The target is a PKD domain-containing protein from Microbacterium.

Target sequence: MSLLPQATIADVASFAPQPAALSSQPAGFAVAGLPVDFEIAAPQHIAAGTLFELPVTVRFTAEDVVIAPGDGSTLSVAGNARTPASHVYRSRGRFVATATVRYRAEVDLGRGWRPVAGLLDIPTAGYPIEVLEARGTLVDRACNEPPSGPGC

Starting minibinder sequence: GVTLYPGPPPEEARQGRYFEVVMIGEDQTPETADKVWLVLDDDDELVKAFFSNPELWEAFSEEYVRLLFEMMKAQQ

In silico complex, binder last:
């Protein structure tokens, strides 16, 4: 039996999925002081090809997602999380959020799945988000029409 | 209830009471900022209680801003 080289993250990187897309709810904006929900999908990715002159199947599974909202904060969620990542911006402004999906890889060279050491980091494109300051005022049409009554 | 309008509500919905939220961006003032509206149901017991207690208006305003944001999330 010959010894095969152990596959590295670099060896399997060309099999990786396209970058995921980061989005939010509401899309494209948030309100300072209130939670915005970030969303990203990173399903398991399986690809076939050739490695070390042998047929190979490679699968990538998201270990976690690291979100940088653009305000100096960092969020981390598990790769299989089913709930949105919630964040609160503290002041109004324009921010660019990014995320990095960190994949673990496994290879099958014909003898079953074997883990590849390390993680493959795949960043999303920047996601612009505008954070607004909200100020509410109650309007009572009867009180705002001249002349205003005292019970307003 | 409460009905969200991202633009000015219809004339008939504006006959009573509504909550106006000014959404101020980075380069805006309250005067130049966009507005959204929540039309209040006069038959709602919380709305009635609110208008009976003017001292609660600031706290109620904060709750309606929170409600607005949650409604906008749900409409995505």
């Amino acid at each position: 039996m010959s010894l095969l080289p152990q596959a590295t993250i670099a060896d399997v990187a060309s099999f990786a999925p396209q970058p995921a897309a980061l989005s939010s709810q509401p899309a494209g904006f948030a309100v300072a002081g209130l939670p915005v929900d970030f969303e990203i999908a990173a399903p398991q990715h399986i690809a076939a090809g050739t490695l070390f002159e042998l047929p190979v199947t490679v699968r990538f599974t998201a270990e976690d997602v690291v979100i940088a909202p653009g305000d100096g904060s960092t969020l981390s969620v598990a790769g299989n999380a089913r709930t949105p990542a919630s964040h609160v911006y503290r002041s109004r402004g324009r921010f660019v959020a990014t995320a990095t999906v960190r994949y673990r890889a496994e290879v099958d060279l014909g003898r079953g799945w074997r883990p590849v050491a390390g993680l493959l980091d795949i960043p999303t494109a920047g996601y612009p988000i505008e954070v607004l300051e909200a100020r509410g005022t109650l309007v009572d049409r009867a009180c705002n029409e001249p002349p205003s009554g005292p019970g307003c | 209830g409460v009905t969200l309008y991202p633009g000015p509500p219809p004339e008939e919905a504006r006959q009573g009471r509504y909550f106006e939220v000014v959404m101020i961006g980075e380069d805006q003032t309250p005067e130049t900022a966009d507005k959204v509206w929540l039309v209040l149901d006069d038959d709602d017991e919380l709305v009635k209680a609110f208008f009976s207690n003017p001292e609660l208006w600031e706290a109620f305003s904060e709750e309606y801003v929170r409600l607005l944001f949650e409604m906008m999330k749900a409409q995505q």

All structures here are computed, as is every judgment that a mutation strengthens, weakens or preserves binding; none is measured.

The first mutant changes G to K at binder position 16 and is predicted to be neutral. In the starting design, this loop glycine makes a backbone hydrogen bond with target R141. Lysine loses that bond and only grazes target V139 and R141, while binder V21 loses contact with target A134. The bond to R141 appears dispensable, and the starting design remains the current lead.

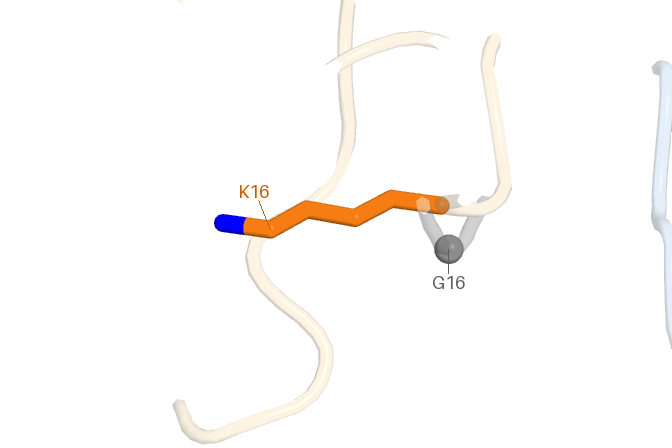
G to K at binder position 16, with no target residue near enough to draw; close-ups show the old side chain in gray, the new one in orange and target residues in blue. In every panel, a dashed line is a polar contact in that particular model; only those that persist from model to model count as bonds in the text.

Changing F to K at position 51, in binder strand 4, is also predicted to be neutral. The phenylalanine rests against target L138 and D140, whereas lysine finds no lasting partner, despite a charge that could complement D140. Binder F19 and F50 also cover L138 in the current lead, which may make this ring expendable. The mutation is not kept.

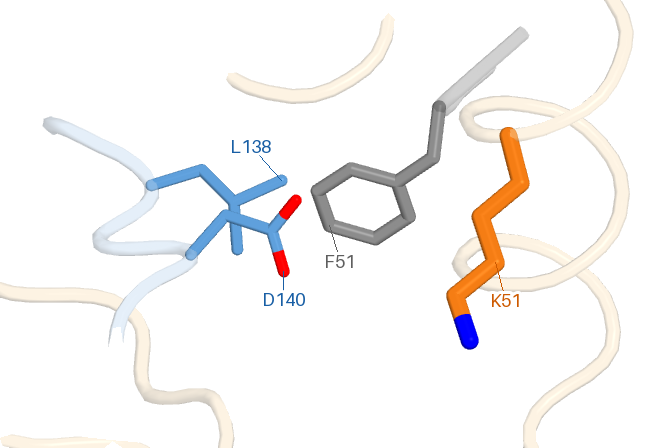
F to K at binder position 51, with target L138 and D140.

For V to N at position 22, the prediction is again neutral. This residue belongs to binder strand 2, which pairs with the target strand running from E133 to V139. Valine and asparagine make the same backbone hydrogen bond with target R135, an interaction that needs neither side chain. The current lead is unchanged.

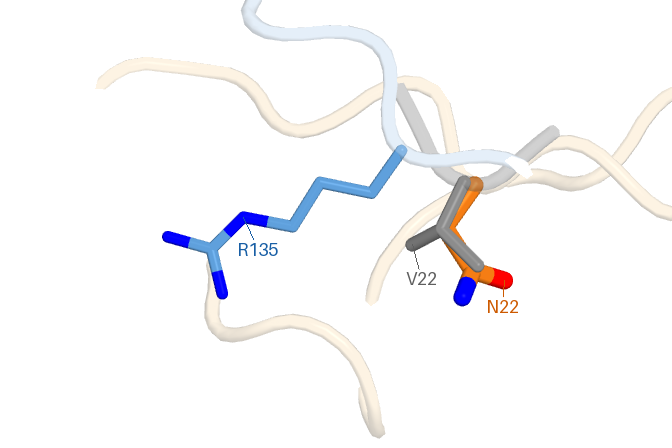
V to N at binder position 22, with target R135.

G to L at position 25 is predicted to be strongly deleterious. The glycine sits in the loop just after binder strand 2, where its backbone hydrogen-bonds to target R92. With leucine, the binder cannot be placed reliably on the target. The loop may need a backbone shape that favors glycine, or it may lack room for a branched side chain. Glycine stays.

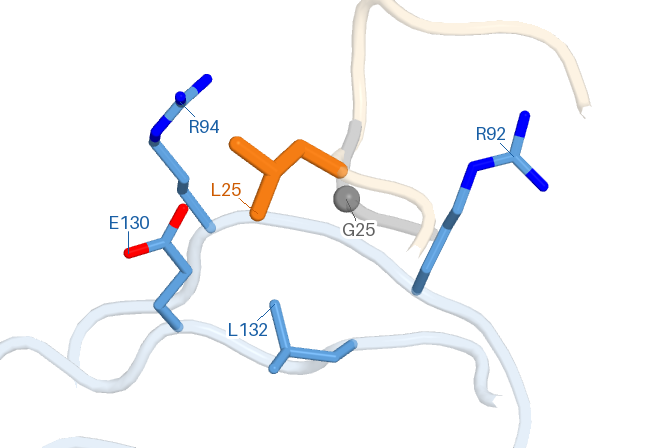
G to L at binder position 25, with target R92, R94, E130 and L132.

A mutant with Q to W at position 15 is predicted to be neutral. The loop glutamine only brushes target R141, and the much larger tryptophan does little more, lightly touching target R141 and E145. Binder F51 adds a contact with target V139. The ring seems to find no pocket to fill, and it is not carried forward.

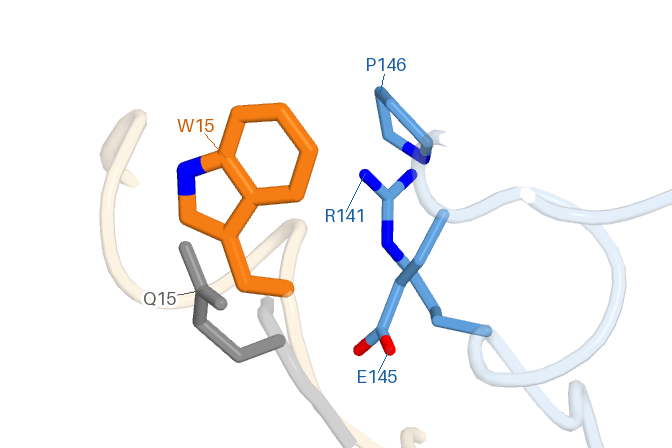
Q to W at binder position 15, with target R141, E145 and P146.

The next mutant combines F to I at position 69 with K to E at position 73, both in binder helix 2, and is predicted to be neutral. F69 covers a nonpolar patch formed by target P26, A30, V31, L34 and P35; isoleucine reaches a smaller area at P26, F29 and V31. K73 lies against target Q25 and P26, hydrogen-bonds to the P35 backbone and forms a salt bridge with D37. Glutamate keeps only the P26 contact. That even a charge reversal is tolerated in this pair suggests the salt bridge contributes little. Neither mutation is kept.

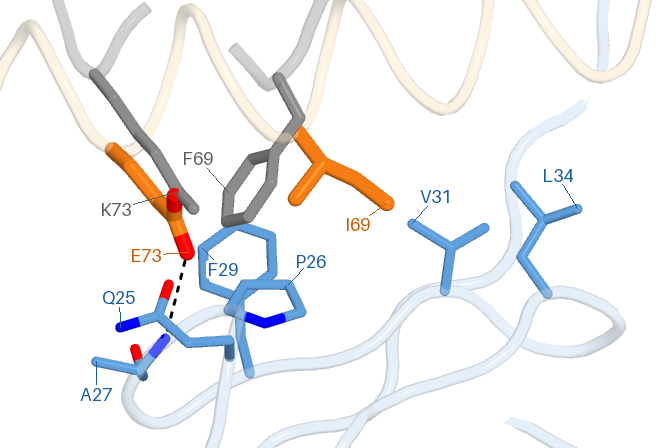
F to I at binder position 69 and K to E at position 73, with the old binder laid onto the new pose and target Q25, P26, A27, F29, V31 and L34 drawn.

Together, Q to L at position 28 and F to Y at position 69 are predicted to be deleterious. The binder's loop residue Q28 lightly touches target R92, while leucine has no persistent contact. Tyrosine retains the phenylalanine's contacts, adds target F29 and hydrogen-bonds to the target P35 backbone. Elsewhere, the bonds from binder G25 to target R92 and from binder G16 to target R141 disappear. A disturbed loop near R92 is a possible cause, but the two mutations are not separated, and the current lead stands.

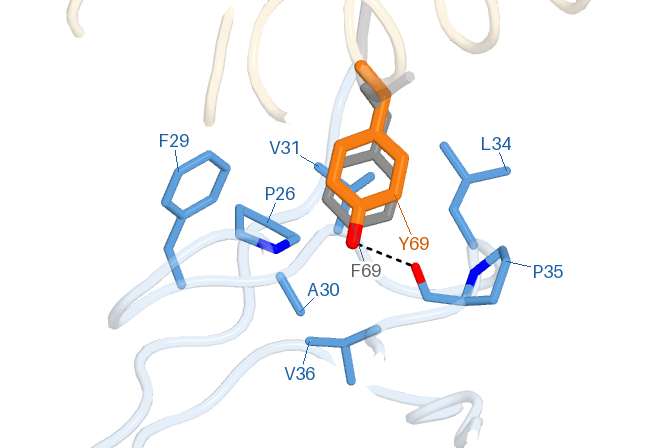
F to Y at binder position 69, with target P26, F29, A30, V31, L34, P35 and V36.

E to A at position 26 gives a neutral prediction. This loop glutamate lies against target G93 and forms a salt bridge with R94. Alanine gives up the charge pair but nestles against target G93, R94 and E130, and its backbone hydrogen-bonds to E130. The new contacts may offset the lost one. Glutamate is retained.

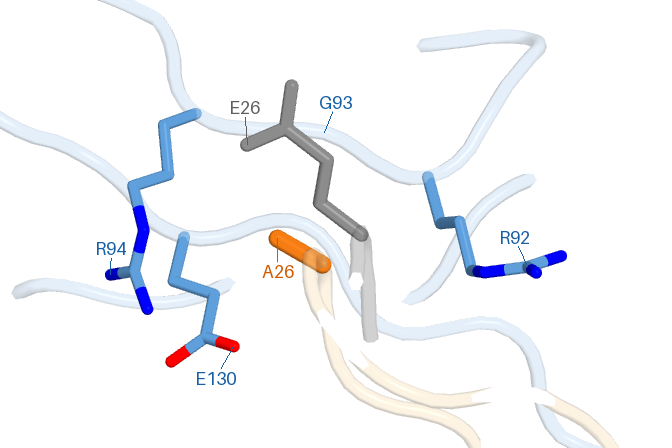
E to A at binder position 26, with target R92, G93, R94 and E130.

Mutating F to N at position 19 is predicted to be strongly deleterious. From binder strand 2, the phenylalanine lies across target G136, T137 and L138, and the asparagine mutant yields no trustworthy bound arrangement. Because target G136 has no side chain, a broad ring can sit close to the strand here. A small polar amide probably cannot replace that cover, and the mutation is dropped.

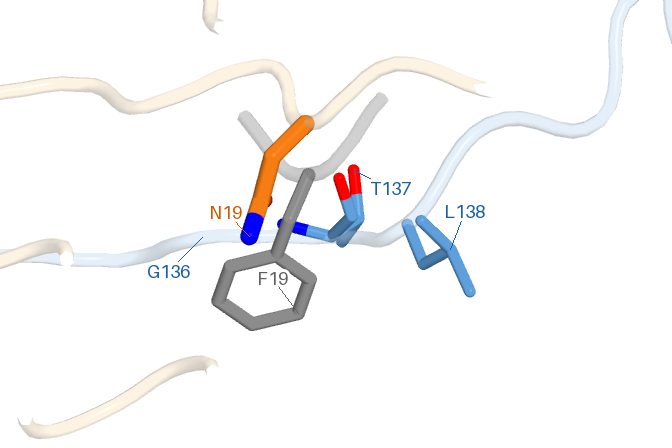
F to N at binder position 19, with target G136, T137 and L138.

F to T at position 19 is predicted to be deleterious, though less severely. Threonine suits a strand and offers a methyl group, but the ring's contacts with target G136, T137 and L138 again give way to an uncertain placement. Both substitutions point to a need for nonpolar bulk, either at the interface or to support the binder's own fold. F19 remains.

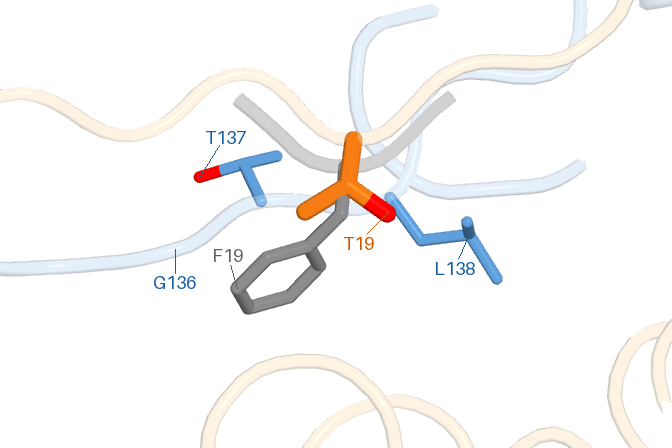
F to T at binder position 19, with target G136, T137 and L138.

Pairing Q to N at position 15 with F to Y at position 69 is predicted to be beneficial. Binder position 15 trades a glancing contact with target R141 for one with A142. Tyrosine again extends the nonpolar contact to target F29 and hydrogen-bonds to the P35 backbone, while binder K73 loses its own bond to that backbone. A ring with a hydroxyl plausibly suits a greasy patch bordered by exposed backbone. However, Y69 also appears in the deleterious pair with L28, and neither mutation is tested alone, so the credit cannot be assigned. This mutant becomes the current lead, carrying N15 and Y69.

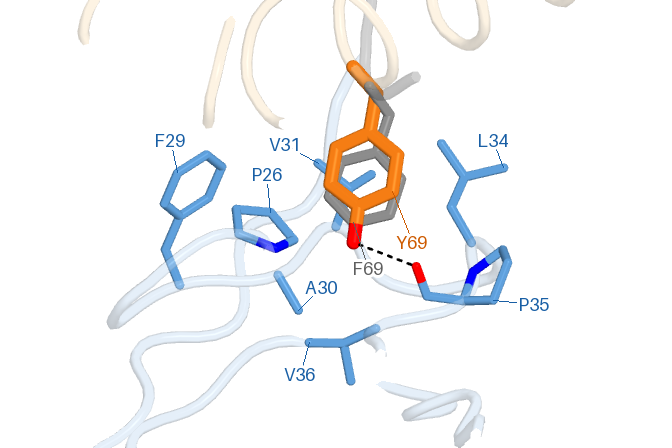
F to Y at binder position 69, with target P26, F29, A30, V31, L34, P35 and V36.

On this background, A to G at position 13 is predicted to be neutral. The loop alanine has no regular partner on the target, and glycine merely skims target R141. The position seems peripheral, and alanine stays.

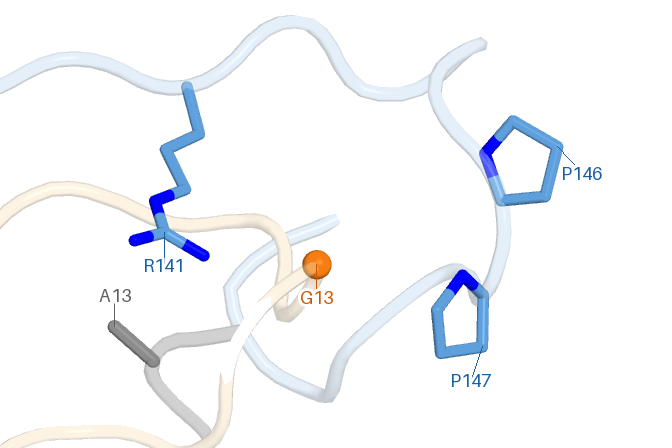
A to G at binder position 13, with the old binder laid onto the new pose and target R141, P146 and P147 drawn.

V to P at position 22 is predicted to be beneficial. Proline loses valine's backbone hydrogen bond with target R135 and makes only light contact along target E133 to G136. Around it, binder V21 settles against target A134 and G136, and binder Y64 hydrogen-bonds to the G136 backbone. Binder F19 lets go of target G136 and T137, and binder I24 of R135. Proline lacks a backbone NH and often disrupts strand pairing, so the gain may come from this rearrangement of its neighbors. P22 joins the current lead.

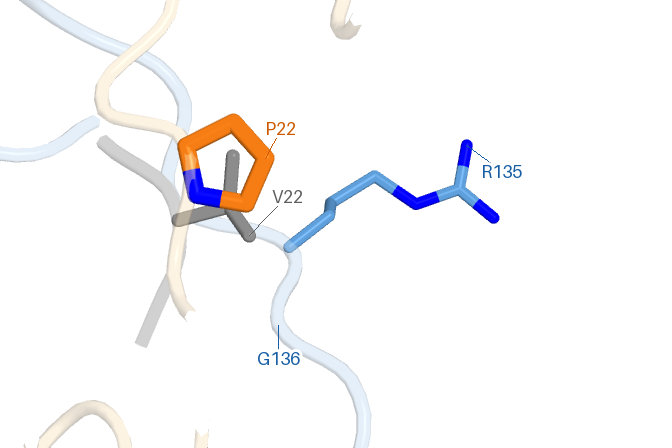
V to P at binder position 22, with target R135 and G136.

A mutant carrying F to S at position 19 and Y to E at position 64 is predicted to be strongly deleterious. In the current lead, F19 contacts target L138, while Y64, in helix 2, sits against target G136 and bonds to its backbone. With both rings replaced by smaller polar groups, no dependable complex emerges. This fits the earlier sensitivity of position 19, but the share due to position 64 is unknown. Neither mutation is kept.

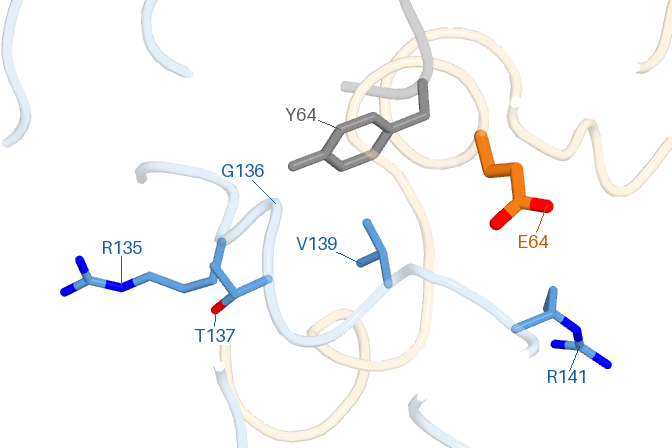
Y to E at binder position 64, with target R135, G136, T137, V139 and R141.

L to Q at position 67, in binder helix 2, is predicted to be strongly beneficial. Leucine makes no consistent contact, whereas glutamine lies against target L34, and the binder adopts a different position on the target. Binder P22 now forms a backbone hydrogen bond with target R135, presumably through its carbonyl. Binder F19 regains target T137, and binder E55 meets target F29. Binder Y64 leaves target G136, and binder V65 leaves A134. The L34 contact alone hardly explains so large a gain; the polar side chain may instead favor a better seating of the helices. This mutant becomes the current lead.

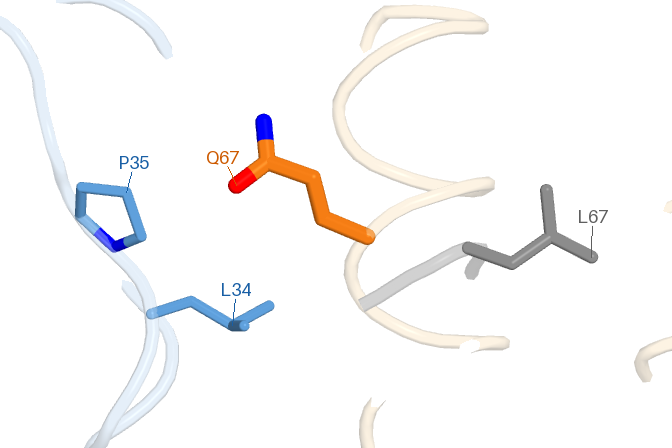
L to Q at binder position 67, with target L34 and P35.

P to N at position 22 is predicted to be neutral. Both residues make the backbone hydrogen bond with target R135, although with asparagine, binder I24 loses its packing against target E133 and binder Q28 its backbone bond to target R92. Whatever proline offered earlier, it does not appear essential in this arrangement. The current lead keeps P22.

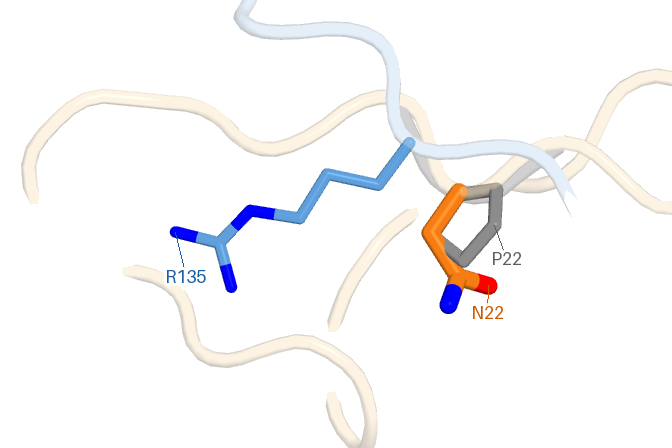
P to N at binder position 22, with target R135.

The best design overall carries N15, P22, Q67 and Y69. Its modelled interface is confident, and it is predicted to bind far better than the starting design.

Final sequence: GVTLYPGPPPEEARNGRYFEVPMIGEDQTPETADKVWLVLDDDDELVKAFFSNPELWEAFSEEYVRQLYEMMKAQQ

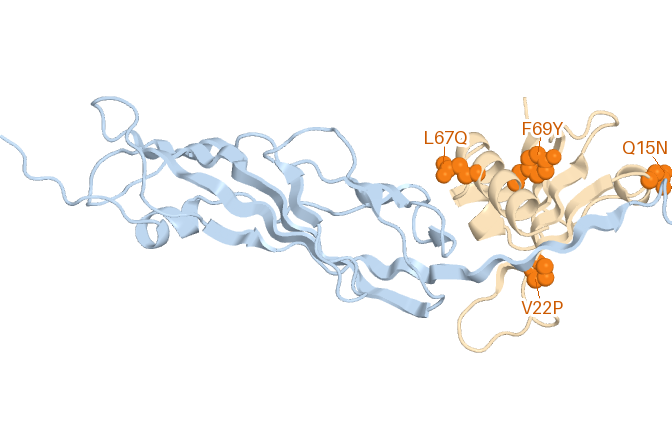
The whole final complex, with the target in pale blue, the binder in pale orange and the side chains that differ from the start as orange spheres.

The predictions favor a binder that pairs a strand with the target's, using backbone hydrogen bonds from binder Y18, E20, P22 and I24 to target V139, T137, R135 and E133. Binder position 22 accepts valine, asparagine or proline, with proline ahead of valine where they are compared. The intervening side chains are nonpolar: binder F19 covers target T137 and L138, V21 covers A134 and G136, and M23 covers L132 and A134. Of these, only position 19 is varied, and it favors its aromatic ring over small polar residues.

The second surface is the target's nonpolar stretch around P26, F29, V31 and L34. In the final model it is covered by the binder's largely hydrophobic L56, A59, F60, Y64 and M71, along with E55 and Q67, and glutamine is strongly favored over leucine at position 67. Binder Y69 is no longer among the main contacts. Salt bridges flank the strand, from binder R17 to target D140 and from binder E26 to target R94, though the latter is replaceable when tested.

The predictions argue against shrinking binder F19 to a polar residue, putting a bulky side chain in place of G25, or combining L28 with Y69. They show little to gain from added bulk or charge at binder positions 15, 16 and 51.